# Swapping residues in an antibody Fv against NADH dehydrogenase

The target is NADH dehydrogenase from Spirochaetales, possibly a single domain: MTTITVCMGSSCYSKGNSQNAEIIQRFIKNNNLTDTVVVKGSLCSEQCKLGPNIKINDKFFSNVLPETIEGLLERELGINK

The starting heavy chain (HC) and light chain (LC), each numbered sequentially: VH: QVQLVQSGAEVKKPGASVKVSCKGSGYTFTDGYIHWVRQAPGQRLEWIGEIDPKDGKTKYNQKFKGRVTLTVDISASTAYMELSSLRSEDTAVYYCARSLIRGHPAFYIWGQGTLVTVSS VL: DVVMTQSPLSLPVTPGEPASISCRSSQSLVGSDGSNRLNWYLQKPGQSPQLLIYGSFILMSGVPDRFSGSGSGTDFTLKISRVEAEDVGVYYCMQYFQTPYTFGQGTKVEIK

Computed backbone of the complex, before any changes:
């Protein structure tokens, strides 16, 4: 079970994590990962300097933008295009 | 720990007013928004309005416009809801709740609720 | 106002079995960013509501993985894969597409 945590702090969410969450959801569906990946929301990163922030299991990623997140997901989840 | 603590239960007669307080602790009070939601016995939750503590700007459910006033006292980290011209159908538990982002409300922290009973 | 309609209104369950709650809105809840502006709350007996799911599918921190949300547009579903005794209470969907924010009637989940 892989956990993807989206920072829902005001800086992260307004800077792109609302859109990132939708992209993550589509990626999971399109790659048949609904049984192996869960998306969670966290409010613990209220002091993000380089938001938007995403966590994949224990790995932390900062400044994750909607135009770049699919590549990140492919690399971290081992998915070939 | 982040908390919202509300004032105690009130009993009022029709036509009176009530003012419920909601004190925030464990966070910077001006970070985020305070919403008010009520629940009459056996009924669904009903949003009353919201206030931004930073500037006092409010939005109200039109159902309550003219009878409800939301205010804050930043120095006391306290939000207030005043409801006037009370009627028996205003009998409900009144909650305050906190969200972080205007237009994207996640009511992740709620007060304990304040029972307001309006009876003749 | 956006009208939110839940079904069923009462849901007696056997522990260990799945449960499913439907929520339908009178108009699309899809915002300009593509998000479905629908939350799920649980109000356990004698308690304040607690946020379970944000934006139709995002599981809030501290909520068990047996909860999931799905749907889009006007039709939304909350699922509990295996109901536990602590899951009893009233479940509410809430739209935040526009003010006033509005809730469904609630679905009372109880052990039969």
């Amino acid at each position: 079970m892989t956990t993807i945590t989206v920072c829902m702090g005001s800086s992260c969410y307004s800077k792109g994590n609302s859109q990132n969450a939708e992209i993550i959801q589509r990626f999971i569906k399109n790659n048949n990962l609904t049984d192996t990946v869960v998306v969670k929301g966290s409010l613990c990163s209220e002091q993000c300097k380089l938001g938007p922030n995403i966590k994949i299991n224990d790995k932390f990623f900062s400044n994750v933008l909607p135009e770049t997140i699919e590549g990140l997901l492919e690399r971290e989840l081992g998915i070939n295009k | 720990q982040v908390q919202l603590v509300q004032s105690g239960a009130e009993v009022k007669k029709p036509g009176a007013s009530v003012k419920v307080s909601c004190k925030g602790s464990g966070y910077t009070f001006t970070d985020g928004y305070i919403h008010w939601v009520r629940q009459a016995p056996g009924q669904r939750l009903e949003w009353i309005g919201e206030i931004d503590p930073k500037d006092g700007k409010t939005k109200y459910n039109q159902k309550f416009k003219g009878r409800v006033t939301l205010t804050v006292d930043i120095s006391a980290s306290t939000a207030y809801m005043e409801l006037s011209s009370l009627r028996s159908e205003d009998t409900a538990v009144y909650y305050c709740a906190r969200s972080l982002i205007r237009g994207h409300p996640a009511f992740y922290i709620w007060g304990q609720g304040t029972l307001v009973t309006v009876s003749s | 106002d956006v009208v939110m309609t839940q079904s069923p209104l009462s849901l007696p369950v056997t522990p260990g079995e799945p449960a499913s709650i439907s929520c339908r809105s009178s108009q699309s809840l899809v915002g300009s960013d593509g998000s479905n502006r629908l939350n799920w709350y649980l109000q356990k007996p004698g308690q304040s509501p607690q946020l379970l799911i944000y934006g139709s599918f995002i599981l809030m921190s501290g909520v068990p993985d047996r909860f999931s949300g799905s749907g889009s547009g006007t039709d939304f579903t909350l699922k509990i894969s295996r109901v536990e005794a602590e899951d009893v209470g009233v479940y509410y969907c809430m739209q935040y597409f526009q003010t006033p924010y509005t809730f469904g009637q609630g679905t009372k989940v109880e052990i039969k």

Every structure, and every verdict of stronger, weaker or unchanged binding, is computed rather than measured.

## LC L59P and S61N

How do two CDR-L2 swaps compare with the starting design, our first reference?

Prediction: The modelled interface deteriorates. LC Leu59 touches target Lys40 and makes backbone hydrogen bonds with target Val39 and Gly41. Proline, lacking an amide hydrogen, keeps only the Gly41 bond. LC Asn61 preserves serine's backbone bond to target Gly41, so proline is the likelier culprit.

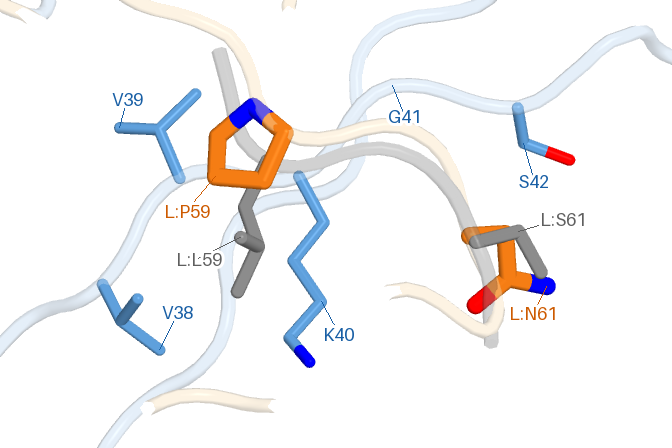
LC L59P and S61N beside target Val38 to Ser42, with old side chains gray, new ones orange and target residues blue. These views use one predicted model apiece and draw its polar contacts as dashes; the description keeps to bonds found in a majority of the models.

## LC V30L and F97H

What do leucine in CDR-L1 and histidine in CDR-L3 bring?

Prediction: Expected affinity is about the same. Neither position holds a steady target contact before or after.

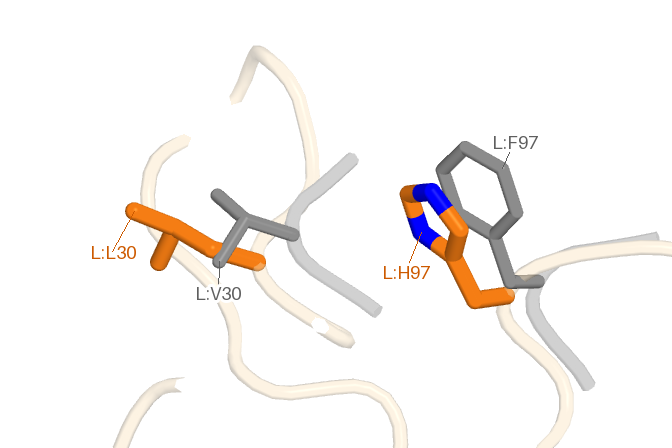
LC V30L and F97H, with no target residue near enough to draw.

## HC Y108H

What does a smaller ring do in CDR-H3?

Prediction: The mutant is roughly level by the score. Histidine rests against target Leu43 as tyrosine does, suggesting that either ring serves.

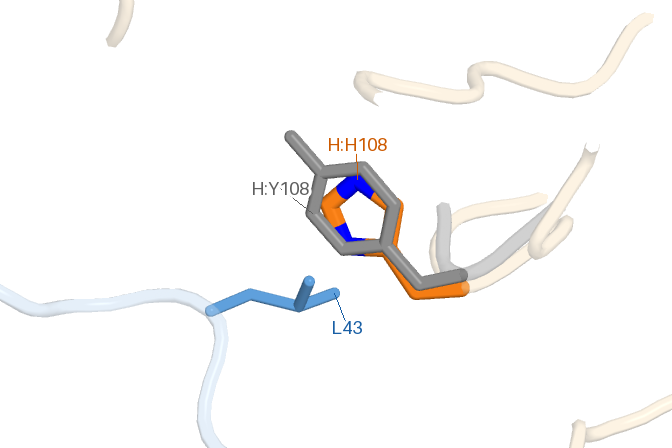
HC Y108H beside target Leu43.

## LC Y54G, I58V and L59F

How does a framework swap combine with two in CDR-L2?

Prediction: Modelled affinity is far lower, and no reliable binding pose emerges. In the reference, LC Tyr54 lies against target Met8 and Tyr13, while LC Ile58 and Leu59 meet target Lys40. Losing the tyrosine ring is plausibly costly, but the three effects cannot be separated.

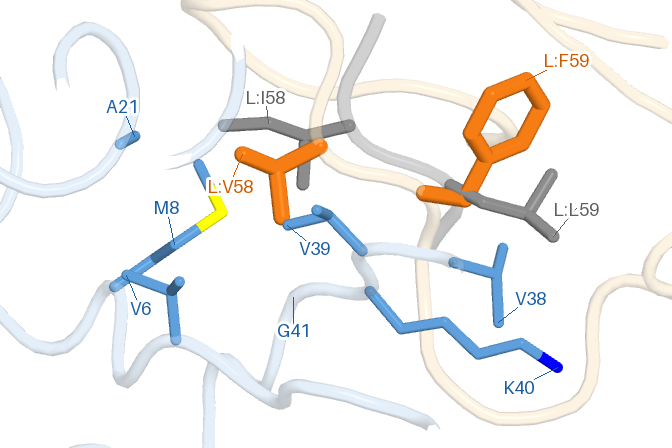
LC I58V and L59F near target Val6, Met8 and Val38 to Gly41.

## HC Y108W with LC L59W and S61Y

What happens with larger aromatics on both chains?

Prediction: These swaps are expected to reduce affinity sharply. The original residues contact target Val39 to Gly41 and Leu43, whereas the mutant cannot be placed confidently. Added bulk may obstruct the close approach that backbone pairing requires.

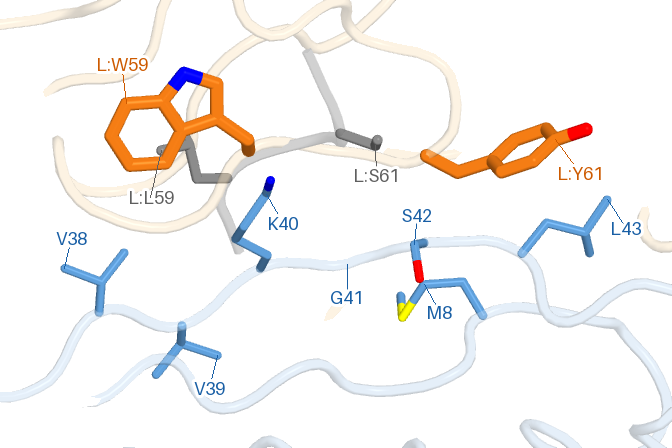
LC L59W and S61Y alongside target Met8 and Val38 to Leu43.

## HC H104L

Does leucine differ from histidine at this CDR-H3 position?

Prediction: Computed affinity is essentially unchanged. Histidine grazes target Tyr13, and leucine settles against it. Meanwhile, target Met8 gains HC Leu100 as a partner but loses LC Met60, perhaps an even trade. The starting design remains the reference.

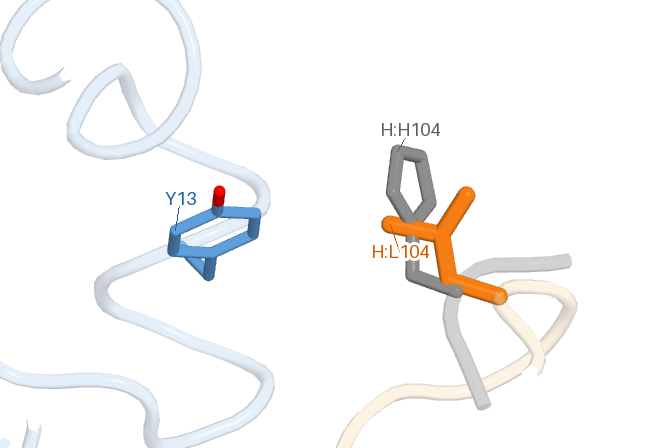
HC H104L beside target Tyr13.

## HC I101T and H104L with LC F97H

What if a CDR-H3 threonine joins two earlier swaps?

Prediction: The modelled interface improves, and this mutant becomes the reference. Where HC Ile101 meets target Tyr13, the smaller, polar threonine meets target Gly9 and Ser10. HC Leu104 now covers that tyrosine, HC Leu100 reaches target Met8, and LC His97 makes no steady contact. The other swaps look neutral in earlier mutants, which points to threonine, though it may need their help.

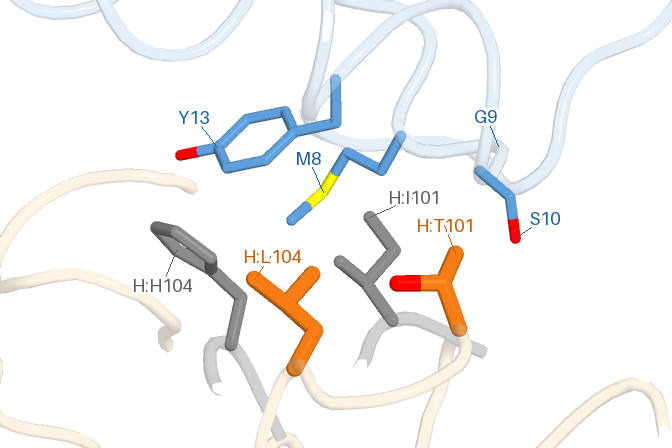
HC I101T and H104L near target Met8, Gly9, Ser10 and Tyr13.

## HC L104I and Y108T with LC G34P

How do two beta-branched residues and a CDR-L1 proline fare?

Prediction: This mutant is inferior by the score. HC Ile104 still meets target Tyr13, and LC Pro34 engages target Glu22, which glycine only brushes. HC Thr108, however, loses target Leu43, possibly outweighing that gain.

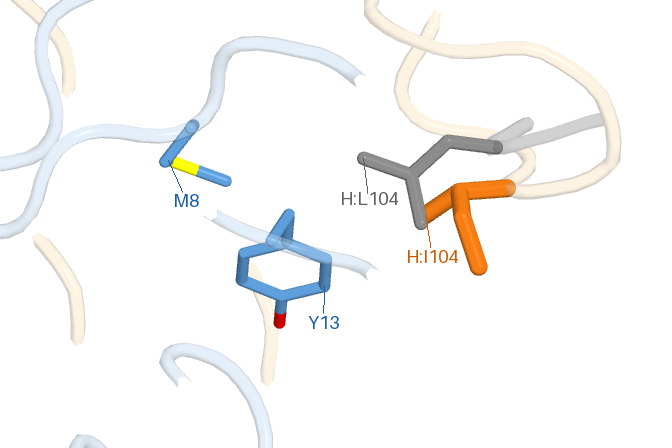
HC L104I beside target Met8 and Tyr13.

## HC Y108D

What follows when this CDR-H3 tyrosine becomes aspartate?

Prediction: Expected affinity is lower. The steady contact with target Leu43 disappears. In this setting, a short, charged side chain seems a poor substitute for a ring against leucine.

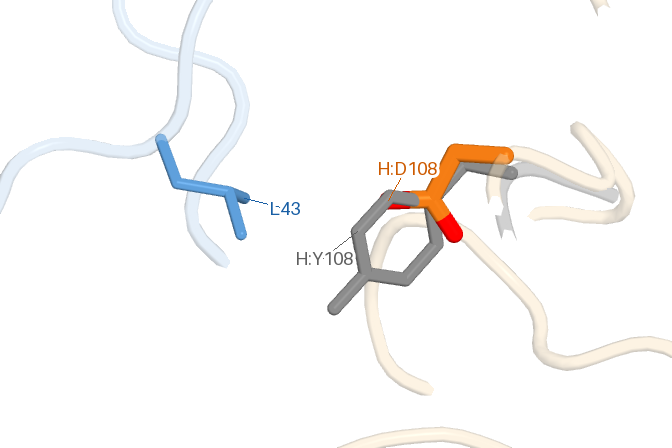
HC Y108D beside target Leu43.

## HC L100F with LC S56M and F57Y

What do larger side chains do in CDR-H3 and CDR-L2?

Prediction: The modelled interface deteriorates greatly. HC Phe100 retains target Met8 and Leu43, and LC Met56, like serine, skims target Gln25. LC Tyr57 keeps target Gln25 and Val39, trading packing against target Ala21 for a hydrogen bond to its backbone. HC Asp31 even adds a backbone bond to target Ser10. These contacts do not explain the drop.

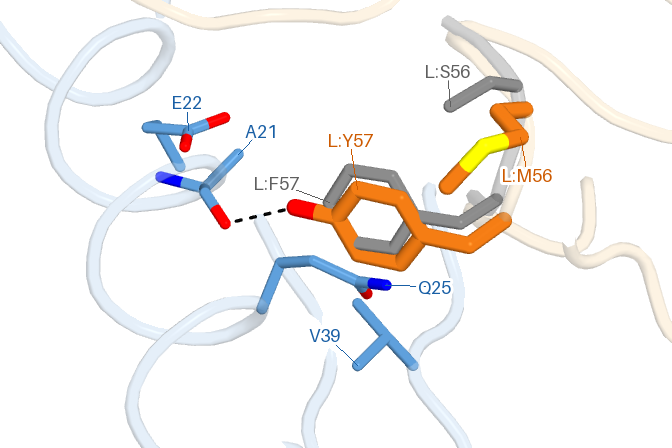
LC F57Y and S56M near target Ala21, Glu22, Gln25 and Val39.

## LC F57D

How does aspartate compare with phenylalanine in CDR-L2?

Prediction: Computed affinity is far lower, with no dependable pose. LC Phe57 normally nestles against target Ala21 and Gln25 on a helix and Val39 on a strand. Aspartate probably leaves this largely nonpolar patch uncovered and brings negative charge near target Glu22.

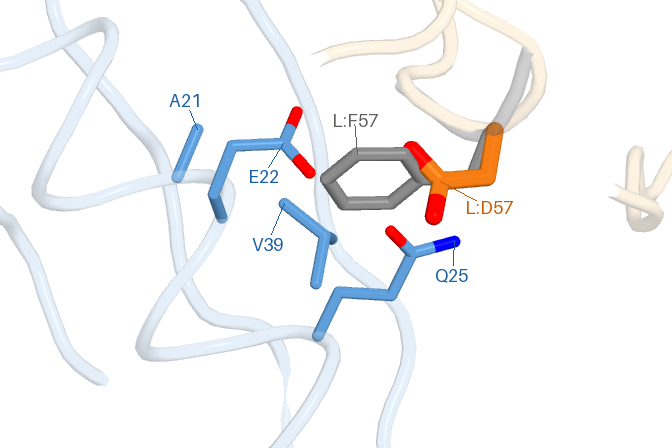
LC F57D, laid onto the reference pose, near target Ala21, Glu22, Gln25 and Val39.

## HC R102Y with LC F57G

What about glycine there, alongside a CDR-H3 tyrosine?

Prediction: The pair is far inferior by the score, and its placement is uncertain. HC Arg102 hardly reaches target Ser10, so removal of the well-packed LC Phe57 ring is the more probable cause.

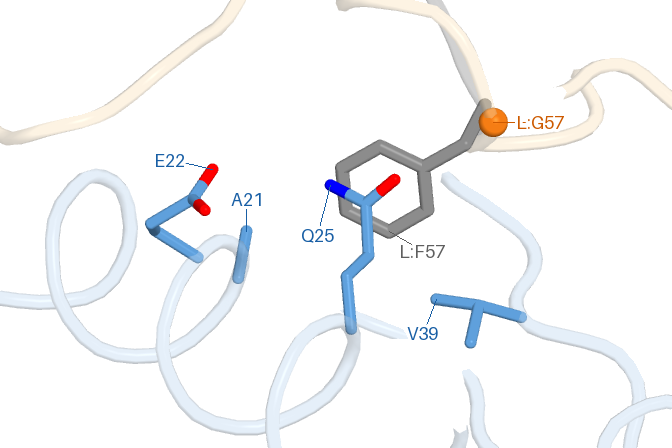
LC F57G near target Ala21, Glu22, Gln25 and Val39.

## LC G34N and I58P

How do asparagine in CDR-L1 and proline in CDR-L2 behave together?

Prediction: Expected affinity falls steeply, and no trustworthy pose remains. In the reference, LC Gly34 brushes target Glu22 and LC Ile58 leans on target Lys40. Proline may distort the neighboring backbone pairing, although losing glycine's flexibility could also matter.

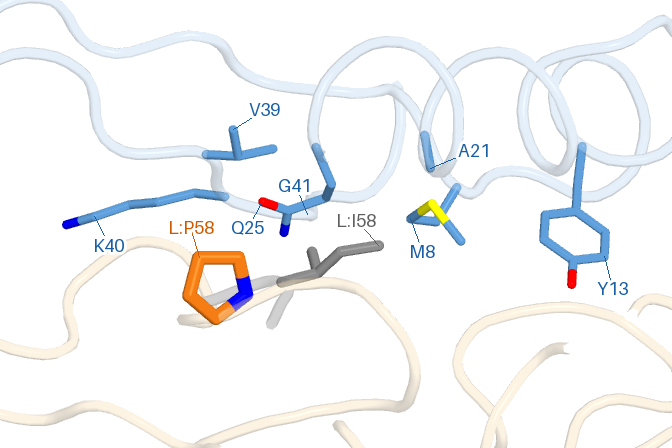
LC I58P near target Met8, Val39, Lys40 and Gly41.

## LC S35D and F57V

What comes of pairing a CDR-L1 aspartate with a CDR-L2 valine?

Prediction: The swaps are expected to reduce affinity greatly, leaving the pose unresolved. LC Ser35 sits against target Glu22, which could repel aspartate. Valine is hydrophobic but probably too short to bridge helix and strand as LC Phe57 does.

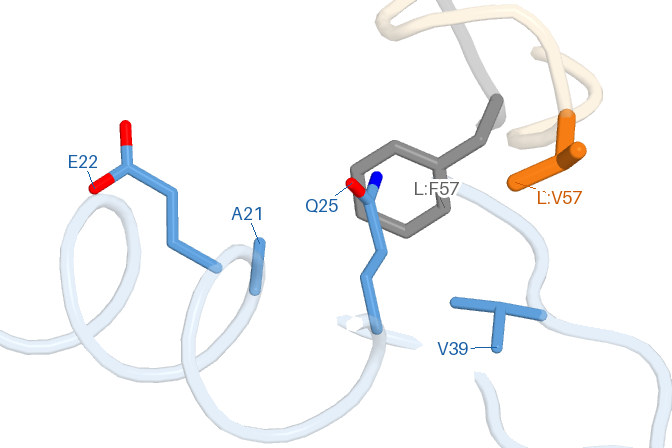
LC F57V near target Ala21, Glu22, Gln25 and Val39.

## LC M60E

What does glutamate do in place of this CDR-L2 methionine?

Prediction: Modelled affinity is higher, making this mutant the reference. Methionine's contact with target Met8 goes, and glutamate only skims target Gly41 and Leu43. Elsewhere, HC Thr101 gains a hydrogen bond to the target Met8 backbone and contact with target Tyr13, while HC Leu104 reaches target Met8.

In exchange, HC Leu100 releases target Met8, LC Tyr54 releases target Tyr13, and LC Ser61 loses its bond to target Gly41. The benefit seems indirect, arising from this rearrangement.

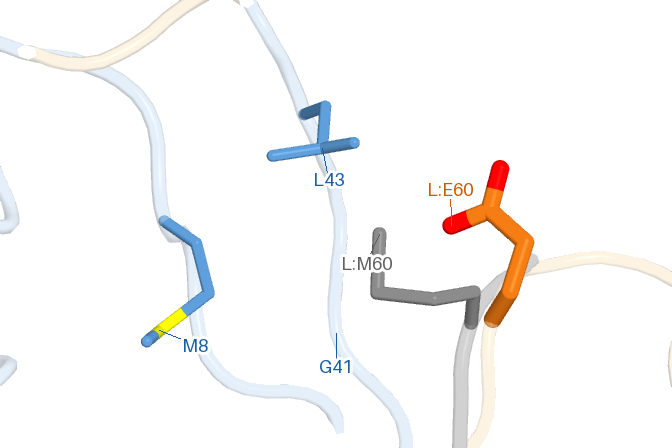
LC M60E near target Met8, Gly41 and Leu43.

## HC Y108D with LC I58L

How does HC Asp108 fare alongside a CDR-L2 leucine?

Prediction: The mutant is superior by the score and becomes the reference. LC Leu58 keeps isoleucine's contact with target Lys40 and adds target Val6, Met8 and Gly41. This time HC Asp108 retains target Leu43. LC Tyr54 gains hydrogen bonds to the target Gly41 and Ser42 backbone, and HC Gly103 bonds to target Tyr13, although LC Asp65 loses its salt bridge with target Lys40.

Leucine's different branching may fit better, but it is never tested alone, and LC Glu60 may also change how aspartate is tolerated.

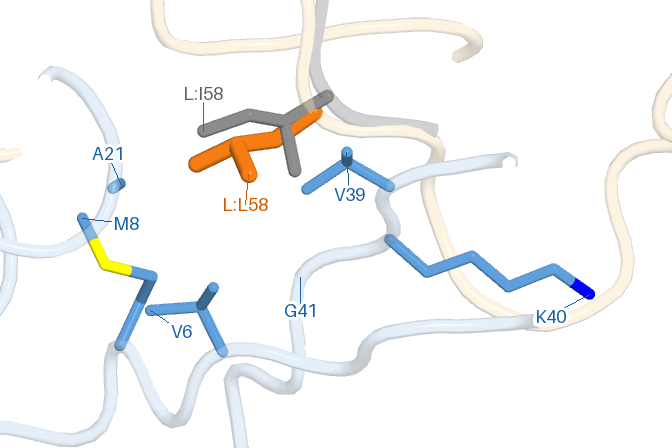
LC I58L near target Val6, Met8, Lys40 and Gly41.

## What this target wants

The best design carries HC I101T, H104L and Y108D with LC I58L, M60E and F97H, and its predicted affinity is far higher than the starting design's.

Its sequence is: VH: QVQLVQSGAEVKKPGASVKVSCKGSGYTFTDGYIHWVRQAPGQRLEWIGEIDPKDGKTKYNQKFKGRVTLTVDISASTAYMELSSLRSEDTAVYYCARSLTRGLPAFDIWGQGTLVTVSS VL: DVVMTQSPLSLPVTPGEPASISCRSSQSLVGSDGSNRLNWYLQKPGQSPQLLIYGSFLLESGVPDRFSGSGSGTDFTLKISRVEAEDVGVYYCMQYHQTPYTFGQGTKVEIK

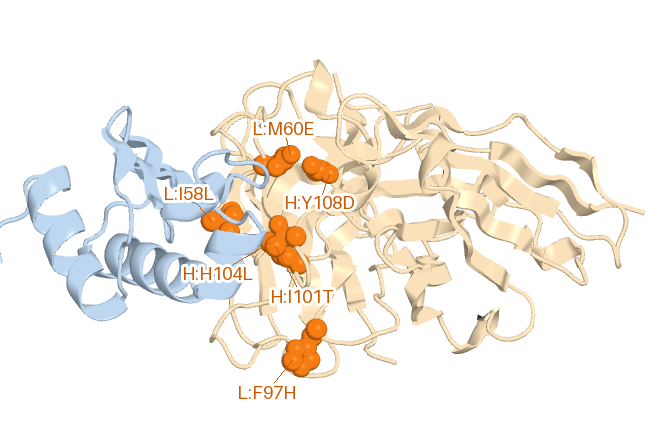
The whole final complex, with the target pale blue, the binder pale orange and changed side chains as orange spheres.

The predictions favor a CDR-L2 that pairs backbones with target Val39 and Gly41 through LC Leu59. Around it, they favor the ring of LC Phe57 between helix and strand, hydrophobic LC Leu58 against target Val6 and Met8, and LC Tyr54 for both packing and hydrogen bonding. LC Glu60 is preferred to methionine despite little direct contact, and LC Asp33 supplies a hydrogen bond to target Ser18.

In CDR-H3, they favor small, polar HC Thr101 with hydrophobic HC Leu104 around target Met8 and Tyr13. HC position 108 appears to need contact with target Leu43, which aspartate provides only in the final combination.

They argue against replacing LC Phe57 and, less certainly because those swaps come in groups, against removing the LC Tyr54 ring, placing proline at LC 58 or 59, or adding bulky aromatics at LC 59 or 61.